Q: The target is an SRPBCC domain-containing protein from Cytophagales, with this sequence: MKTTDDIEKRTLTITRTFDVPRALAWDAWTQPEHIAKWWGPKGMKVSIRKHDFREGGEWEYSMPMPNGQEFMSFGKYSRIVKPELIETSANFVPMTEGVTIVATFADKGDKTDFVFKVIHPTEAYCKQQEDMGFFNGWGSVFEGLSKYLLTLV

The starting binder is this nanobody: QVQLVESGGGLVQAGGSLRLSCAASGRTSRINRMGWFRQAPGKERESVAAILAIGGRTHYADSVKGRFTISRDNSKNTVYLQMNSLKPEDTAVYYCAAIVPRKGNIFYYDVYWGQGTQVTVSS

The predicted pose of the binder on its target:
Amino acid sequence: MKTTDDIEKRTLTITRTFDVPRALAWDAWTQPEHIAKWWGPKGMKVSIRKHDFREGGEWEYSMPMPNGQEFMSFGKYSRIVKPELIETSANFVPMTEGVTIVATFADKGDKTDFVFKVIHPTEAYCKQQEDMGFFNGWGSVFEGLSKYLLTLV
Amino acid sequence: QVQLVESGGGLVQAGGSLRLSCAASGRTSRINRMGWFRQAPGKERESVAAILAIGGRTHYADSVKGRFTISRDNSKNTVYLQMNSLKPEDTAVYYCAAIVPRKGNIFYYDVYWGQGTQVTVSS
């Protein structure tokens, strides 16, 4: 039986405080017109192929990379507690697969405390993903999200 | 840097089998996944099969499921493609590929390619 300690050893976590109300941060994570603006590296056009935002619904976004390569993001929502929690399976082909994302949004008045957890299938995979630049990659994405959110206020 | 060398291609009759090998050398500890692609004359290169470096999960194109098997020998940094029940439509140059994340950002990667090996399936 897996315990909280087992999951923690295979989870990578990023935290951010966004200078926008929670409702806006939630909208940016849940409305496809917003997702297309901030998902992925700066300057990349993101195509929304699927966005069925409900428990059991599938999501799928693609983005062409500058070198002609393609990056595919997709998964299935497993738990949604509006406006505070999204849980989904996730894959970011070809670099990451078989993970679970848990995103949480805490109300801080005119700010939002955001927690992004990625649970990996094993400790070894989690270590590999960290060593390959998990924090720099996702950190840069959330810097972009922070800037995008400010354009909406 | 990663170098990939394929072997095992050749001429085989429909219904036959071939086993391709891809030996990886150089900085192989950074390989995220390896796979096989193929390119028939006049067609775009397409993914055939892939295997993750950690955990060994495999993926297959629908056209080869049940007939092809990708496997890995970690002690030799070698990936194999067992091709059974070959069809003339499988005729192509088969390329080994390795995906290596660029250091410092998981969203960027390099693809290393082998030279290719010809597989010809006669009817």
């Amino acid at each position: 039986m897996k315990t909280t300690d087992d999951i923690e050893k295979r989870t990578l976590t990023i935290t951010r405080t966004f200078d926008v109300p929670r409702a806006l941060a939630w909208d940016a994570w849940t409305q496809p017109e917003h997702i297309a603006k901030w998902w992925g590296p700066k300057g990349m056009k993101v195509s929304i192929r699927k966005h069925d935002f409900r428990e059991g619904g599938e999501w799928e976004y693609s983005m062409p990379m500058p070198n002609g390569q393609e990056f595919m993001s997709f998964g299935k929502y497993s738990r949604i507690v509006k406006p505070e929690l999204i849980e989904t399976s996730a894959n970011f082909v070809p670099m990451t697969e078989g993970v679970t994302i848990v995103a949480t949004f805490a109300d801080k008045g005119d700010k939002t405390d955001f927690v992004f957890k990625v649970i990996h299938p094993t400790e070894a995979y989690c270590k590999q993903q960290e060593d390959m630049g998990f924090f720099n990659g996702w950190g840069s994405v959330f810097e972009g999200l922070s800037k995008y959110l400010l354009t909406l206020v | 840097q990663v170098q990939l060398v394929e072997s095992g291609g050749g001429l085989v009759q429909a219904g036959g089998s071939l086993r391709l090998s891809c030996a990886a050398s150089g900085r192989t500890s950074r390989i995220n996944r390896m796979g096989w692609f193929r390119q028939a004359p006049g067609k775009e290169r397409e993914s055939v099969a892939a295997i993750l470096a950690i955990g060994g999960r495999t993926h297959y194109a629908d056209s080869v499921k049940g007939r092809f098997t990708i496997s890995r020998d970690n002690s030799k940094n070698t990936v194999y493609l067992q091709m059974n029940s070959l069809k003339p439509e499988d005729t192509a140059v088969y390329y080994c590929a390795a995906i290596v994340p660029r250091k410092g950002n998981i969203f960027y990667y390099d693809v290393y390619w082998g030279q290719g090996t010809q597989v010809t399936v006669s009817s």

A: All structures and binding effects described here are computed predictions rather than measurements.

Q: With each chain numbered sequentially, the first trial is Arg102Glu/Val111Lys in the binder's CDR3. What happens?

A: Arg102 starts out grazing target Asn67 and Met132, and Val111 rests against target Gln69. Predicted affinity rises, making this the current lead. Glu102 has no stable target contact and Lys111 only brushes Gln69. Binder Asn105 gains a backbone hydrogen bond with Met132, while binder Pro101 leaves target Met95. The loop may settle better, but neither replacement can be credited alone.

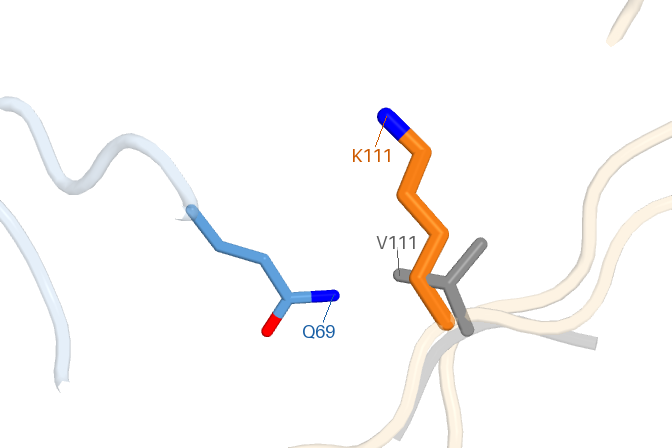
Val111Lys beside target Gln69, with the old side chain gray, the new one orange and target residues blue. The close-ups each come from a single predicted structure, whose polar contacts are dashed; some don't hold up in repeat predictions, and the text doesn't count them.

Q: What about Asn32Ile/Ile54Leu/His59Tyr?

A: In CDR1, Asn32 hydrogen-bonds to the target's Gln128 and Pro94 and Met95 backbones, and touches its Met132. In CDR2, Ile54 lies against the target helix at Ala124, Tyr125 and Gln128, while His59 hydrogen-bonds to target Glu97. The calculation favors the combination, which carries forward. Ile32 contacts Met95 and Met132, Leu54 keeps the helix contacts, and Tyr59 meets Glu97 without the hydrogen bond. A nonpolar side chain plausibly suits the methionines, though its contribution is not isolated.

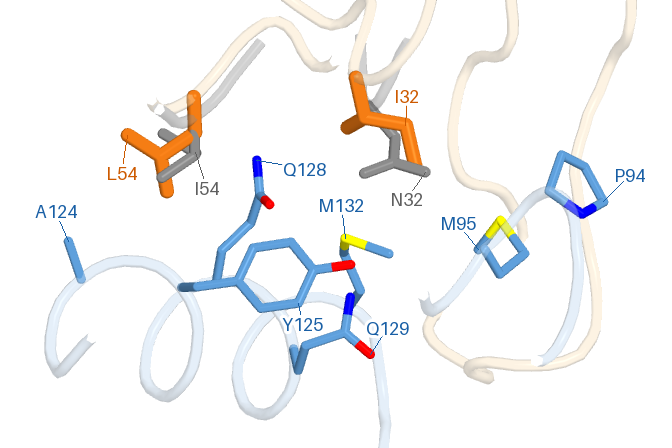
Asn32Ile/Ile54Leu near target Met95, Ala124, Tyr125, Gln128 and Met132.

Q: Binder Ile32 now touches those methionines, and Ile99 touches target Pro94. How does Ile32Leu/Ile99Val fare?

A: It is predicted to be deleterious, so the current lead stays. Both positions keep their partners, leaving no clear explanation in the contacts. Altered branching or a shorter side chain may fit less snugly.

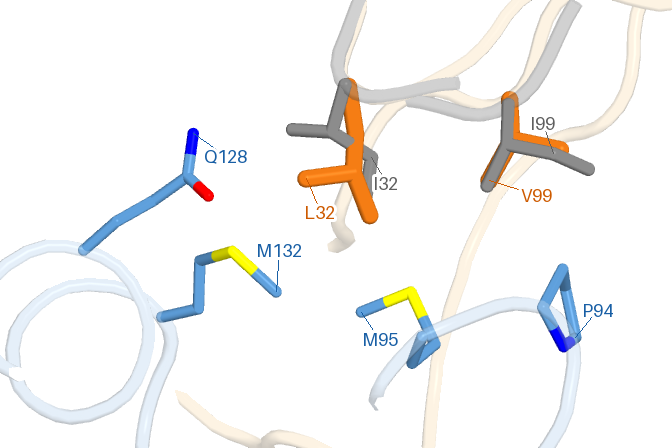
Ile32Leu/Ile99Val with target Pro94, Met95 and Met132.

Q: And Leu54Ser/Asn105His?

A: Leu54 covers target Ala124, Tyr125 and Gln128, and Asn105 bonds backbone to backbone with target Met132. Predicted affinity falls sharply, and the pair is dropped. His105 preserves that bond and adds contact with target Gly137, but Ser54 scarcely reaches the helix. Lost nonpolar coverage is a likely cause, although binder Ile106 also loses its packing against Met132.

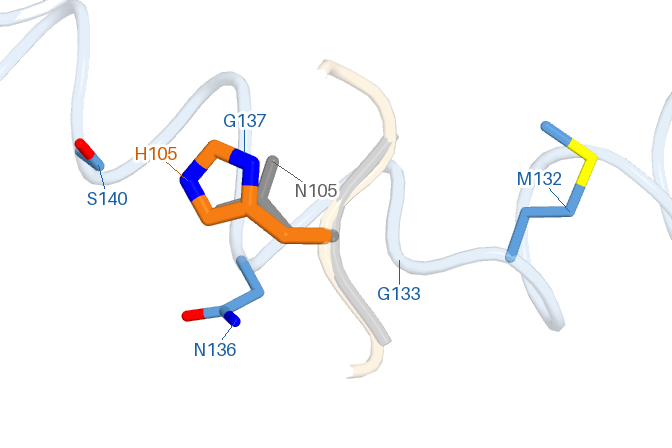
Asn105His near target Met132, Asn136 and Gly137.

Q: What does Ile32Leu/Ala53Leu/Lys103Pro do?

A: Ile32 sits against target Met95 and Met132, whereas Ala53 and Lys103 have no lasting target contact. The variant is less likely to bind, by the model, and is set aside. Leu32 retains both methionines, and the other two positions remain unengaged. As in the earlier Ile32Leu trial, binder Leu52 loses target Tyr125, which casts suspicion on the shared replacement without isolating it.

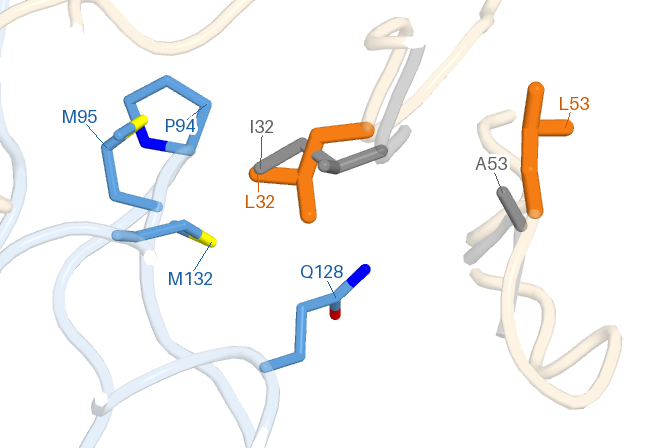
Ile32Leu/Ala53Leu with target Pro94, Met95, Gln128 and Met132.

Q: How about Ala53Leu/Gly55Asp/Lys103Pro?

A: None of the old residues touches the target consistently. The set is predicted to be beneficial and becomes the current lead. Leu53 and Pro103 still lack steady contacts, and Asp55 just grazes target Tyr125. However, binder Arg57 now leans on Tyr125 and hydrogen-bonds to the target's Glu97 backbone. Binder Leu52 shifts from Tyr125 to Glu97, and Ile32 loses target Met95. The benefit may be indirect, through a repositioned CDR2.

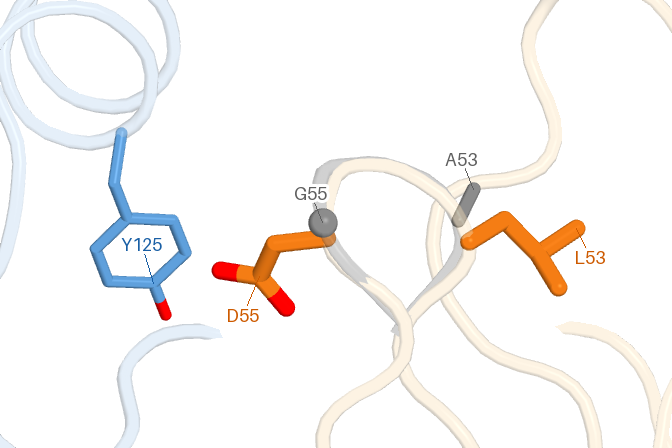
Gly55Asp/Ala53Leu with target Tyr125.

Q: Binder Tyr59 lies against target Glu97, and the Gly104 backbone hydrogen-bonds to target Asn136. What comes of Tyr59Ser/Gly104Asn?

A: It is predicted to be neutral, and the current lead is unchanged. Ser59 makes only glancing contact with Glu97, while Asn104 keeps the backbone bond. This suggests that the ring at 59 is dispensable and that position 104 can accept a side chain.

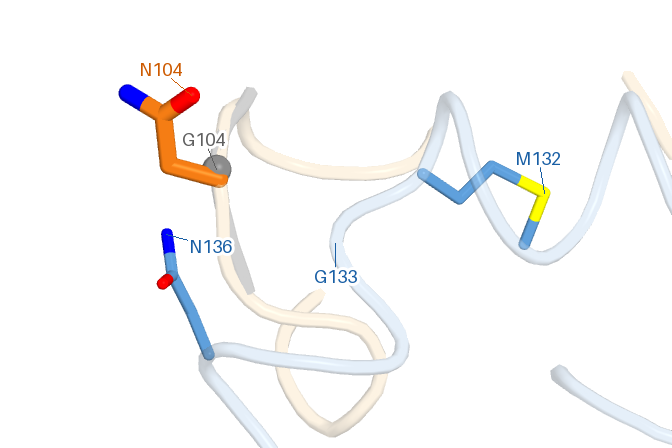
Gly104Asn beside target Met132, Gly133 and Asn136.

Q: What is the prediction for Arg33Leu/Leu52Ala/Arg57Tyr?

A: All three old residues engage target Glu97: Arg33 through a salt bridge, Leu52 through packing, and Arg57 through a hydrogen bond to its backbone. The calculation strongly disfavors the variant, so it is discarded. Leu33 keeps a contact with target Pro94 but cannot pair with a charge, Ala52 loses touch, and Tyr57 rests on target Glu97 and Gly98 without the bond. Dismantling the polar network around Glu97 probably accounts for much of the loss.

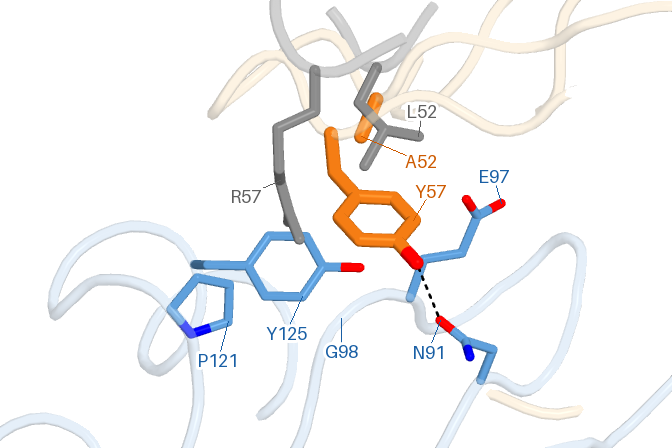
Arg57Tyr/Leu52Ala near target Glu97, Gly98 and Tyr125.

Q: And Gly104Ala/Tyr108Trp/Tyr109Asp, in CDR3?

A: Gly104 bonds to target Asn136, and Tyr108 touches target Met65. Tyr109 nestles among the target's Gln69, Phe71, Pro94 and Met95 and hydrogen-bonds to its Glu70 backbone. Predicted affinity falls steeply, and the current lead stands. The model cannot place this variant reliably, so its contacts are unknown. A short, charged aspartate would plausibly suit that largely nonpolar site poorly, but the other replacements could contribute.

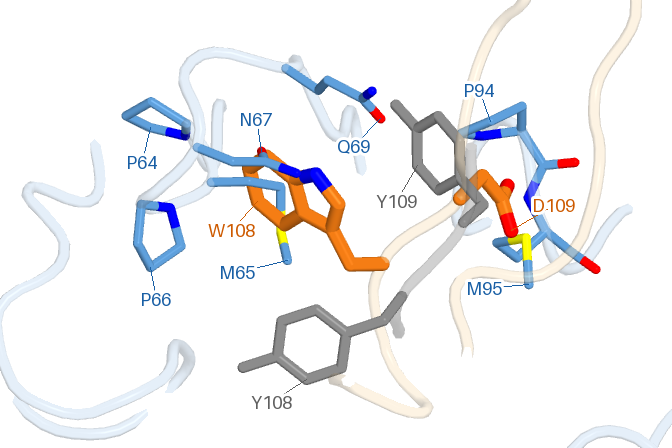
Tyr109Asp/Tyr108Trp, laid onto the earlier design's pose, near target Met65, Gln69, Pro94 and Met95.

Q: What happens with Ile32Leu/Arg33Ile/Ile106Thr?

A: Ile32 touches target Met132, and Arg33 engages target Pro94 and Glu97. Ile106 fits against target Gln129, Met132, Gly133 and Phe134, with backbone bonds to Met132 and Gly133. The variant is far less likely to bind, by the model, and is not kept. No trustworthy binding arrangement emerges. Removing the salt bridge and making position 106 more polar are both possible causes.

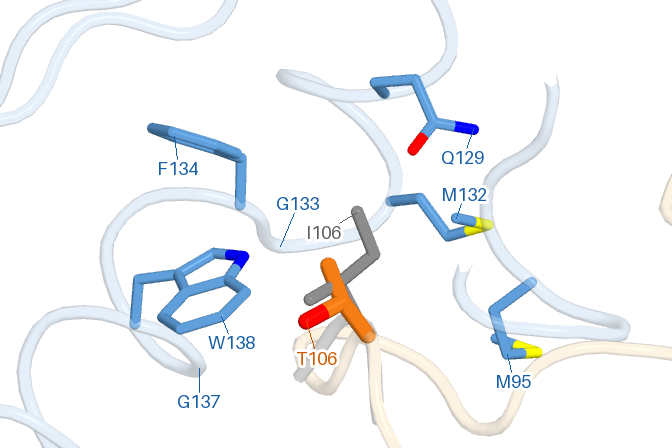
Ile106Thr with target Gln129, Met132, Gly133 and Phe134.

Q: How does Leu54Glu/Gly104Ser/Tyr109His compare with the current lead?

A: Leu54 covers the target helix, Gly104 bonds to target Asn136, and Tyr109 occupies the site by target Phe71. The calculation disfavors the set, which is left behind. Glu54 loses target Tyr125, while Ser104 keeps its bond. His109 retains the tyrosine's packing partners but hydrogen-bonds to target Gln69 instead of Glu70. Poorer helix coverage may hurt, while keeping a ring at 109 may limit the damage.

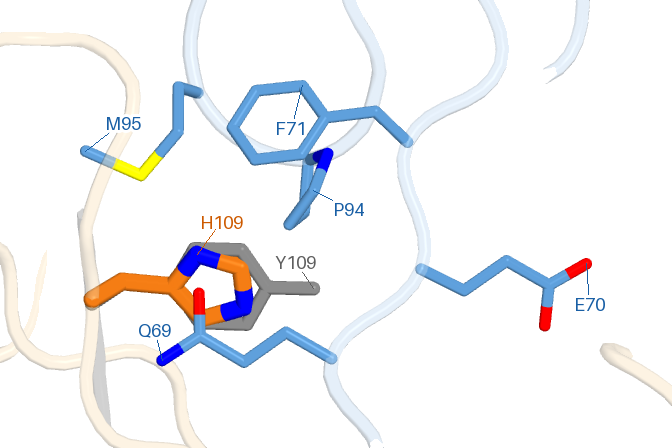
Tyr109His among target Gln69, Glu70, Phe71, Pro94 and Met95.

Q: Binder Arg33 pairs with target Glu97, and Leu54 meets target Ala124, Tyr125 and Gln128. What about Arg33Gly/Leu54Gln?

A: It is predicted to be strongly deleterious and goes no further. Gly33 makes no persistent target contact, and Gln54 loses Ala124. The missing salt bridge is a likely factor, consistent with the other trials that remove Arg33, though a polar residue at 54 may add to the cost.

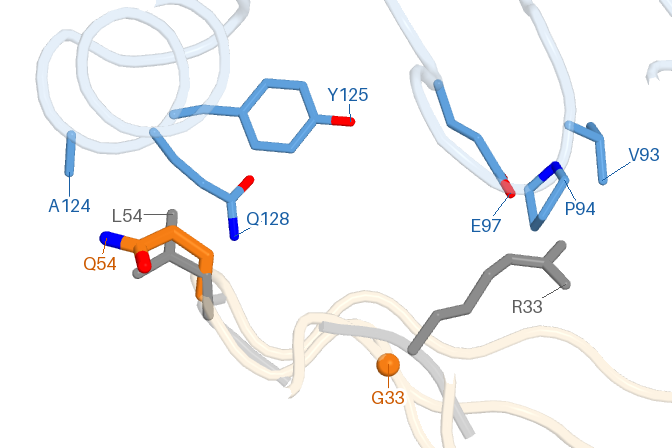
Leu54Gln/Arg33Gly near target Pro94, Glu97, Ala124 and Tyr125.

Q: What does Ile106Phe/Tyr109Glu do?

A: Ile106 lies along target Gln129 and Met132 through Phe134, while Tyr109 spans target Gln69, Phe71, Pro94 and Met95. Predicted affinity falls a long way, so the current lead remains. Phe106 additionally reaches target Trp138 but loses the backbone hydrogen bonds, as does neighboring binder Asn105. Glu109 retains only Pro94. Extra bulk may pry the backbones apart, while glutamate probably cannot fill the aromatic site.

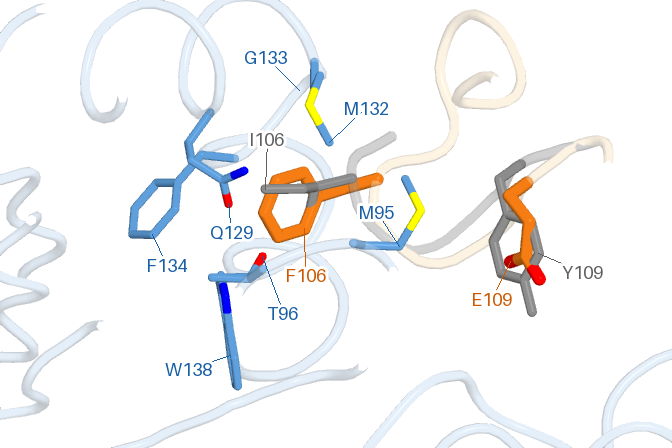
Ile106Phe/Tyr109Glu with target Met95, Met132, Gly133 and Trp138.

Q: And Ile32Asn/Arg57Tyr?

A: Ile32 contacts target Met132, and Arg57 links the target's Glu97 backbone and Tyr125. The pair is heavily disfavored by the calculation and is dropped. Asn32 exchanges methionine packing for a hydrogen bond to target Gln128. Tyr57 touches target Pro121 and Tyr125 but lacks the Glu97 bond, and binder Leu52 and Leu54 also lose some packing. Either replacement could be responsible, since the new contacts apparently fail to offset those lost.

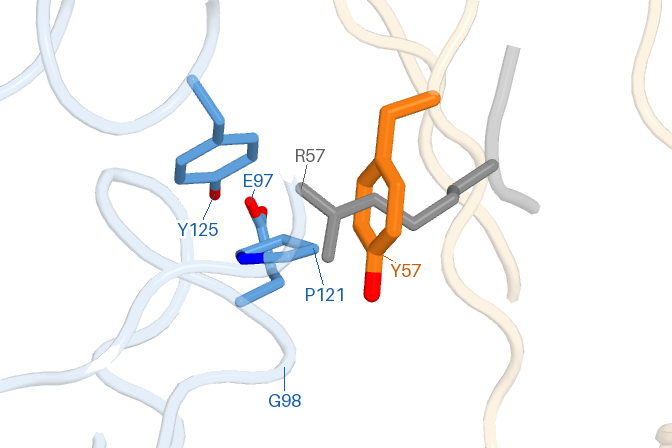
Arg57Tyr near target Glu97, Gly98, Pro121 and Tyr125.

Q: How does Ile32Tyr/Pro101Leu fare?

A: Both old residues touch target Met132, and Pro101 also meets target Met95. By the model, the variant is much less likely to bind, and it is not adopted. Tyr32 reaches both methionines plus target Tyr125 and Gln128, adding hydrogen bonds, while Leu101 loses Met95. Those contacts do not readily explain so large a drop. Tyrosine may crowd the site, or removing proline may loosen CDR3.

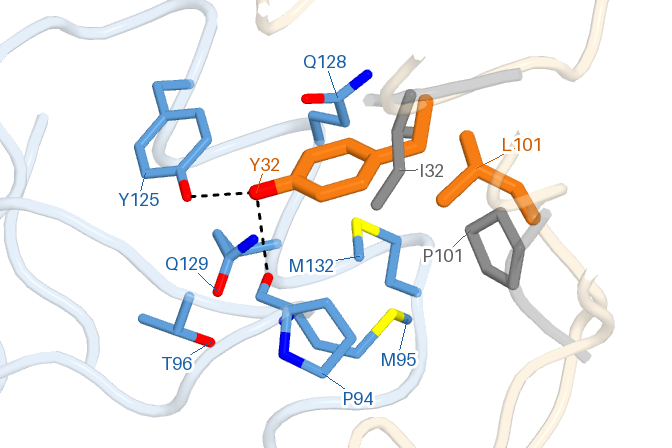
Ile32Tyr/Pro101Leu among target Met95, Tyr125, Gln128 and Met132.

Q: Which design is best overall?

A: The one combining Arg102Glu/Val111Lys, Asn32Ile/Ile54Leu/His59Tyr and Ala53Leu/Gly55Asp/Lys103Pro. The calculation favors it far above the start and models its interface confidently. Its sequence is: QVQLVESGGGLVQAGGSLRLSCAASGRTSRIIRMGWFRQAPGKERESVAAILLLDGRTYYADSVKGRFTISRDNSKNTVYLQMNSLKPEDTAVYYCAAIVPEPGNIFYYDKYWGQGTQVTVSS

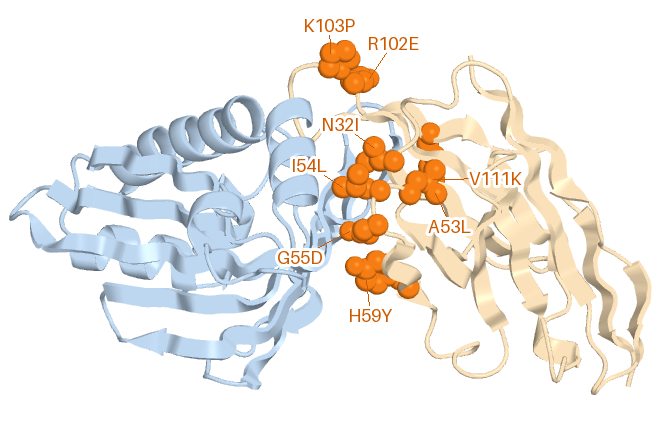
The whole final complex, with the target pale blue, the binder pale orange and side chains that differ from the start as orange spheres.

Q: What does this target want from a binder?

A: Replacements come in groups here, so individual preferences are inferences. The predictions favor isoleucine at binder position 32 against target Met132, and a nonpolar residue such as leucine at 54 on the target helix. They also favor arginines at 33 and 57, engaging the side chain and backbone of target Glu97, respectively.

In the binder's CDR3, they favor keeping Pro101, an isoleucine at 106 that allows backbone pairing with the target, and tyrosine at 109. Binder Phe107 contacts target Phe71, Gly137, Trp138 and Val141 but is never varied, while binder positions 59 and 104 appear more tolerant.

The predictions disfavor combinations that remove Arg33, put polar residues at 54 or acids at 109, or add bulk at 32 or 106, even when the larger side chain reaches more of the target.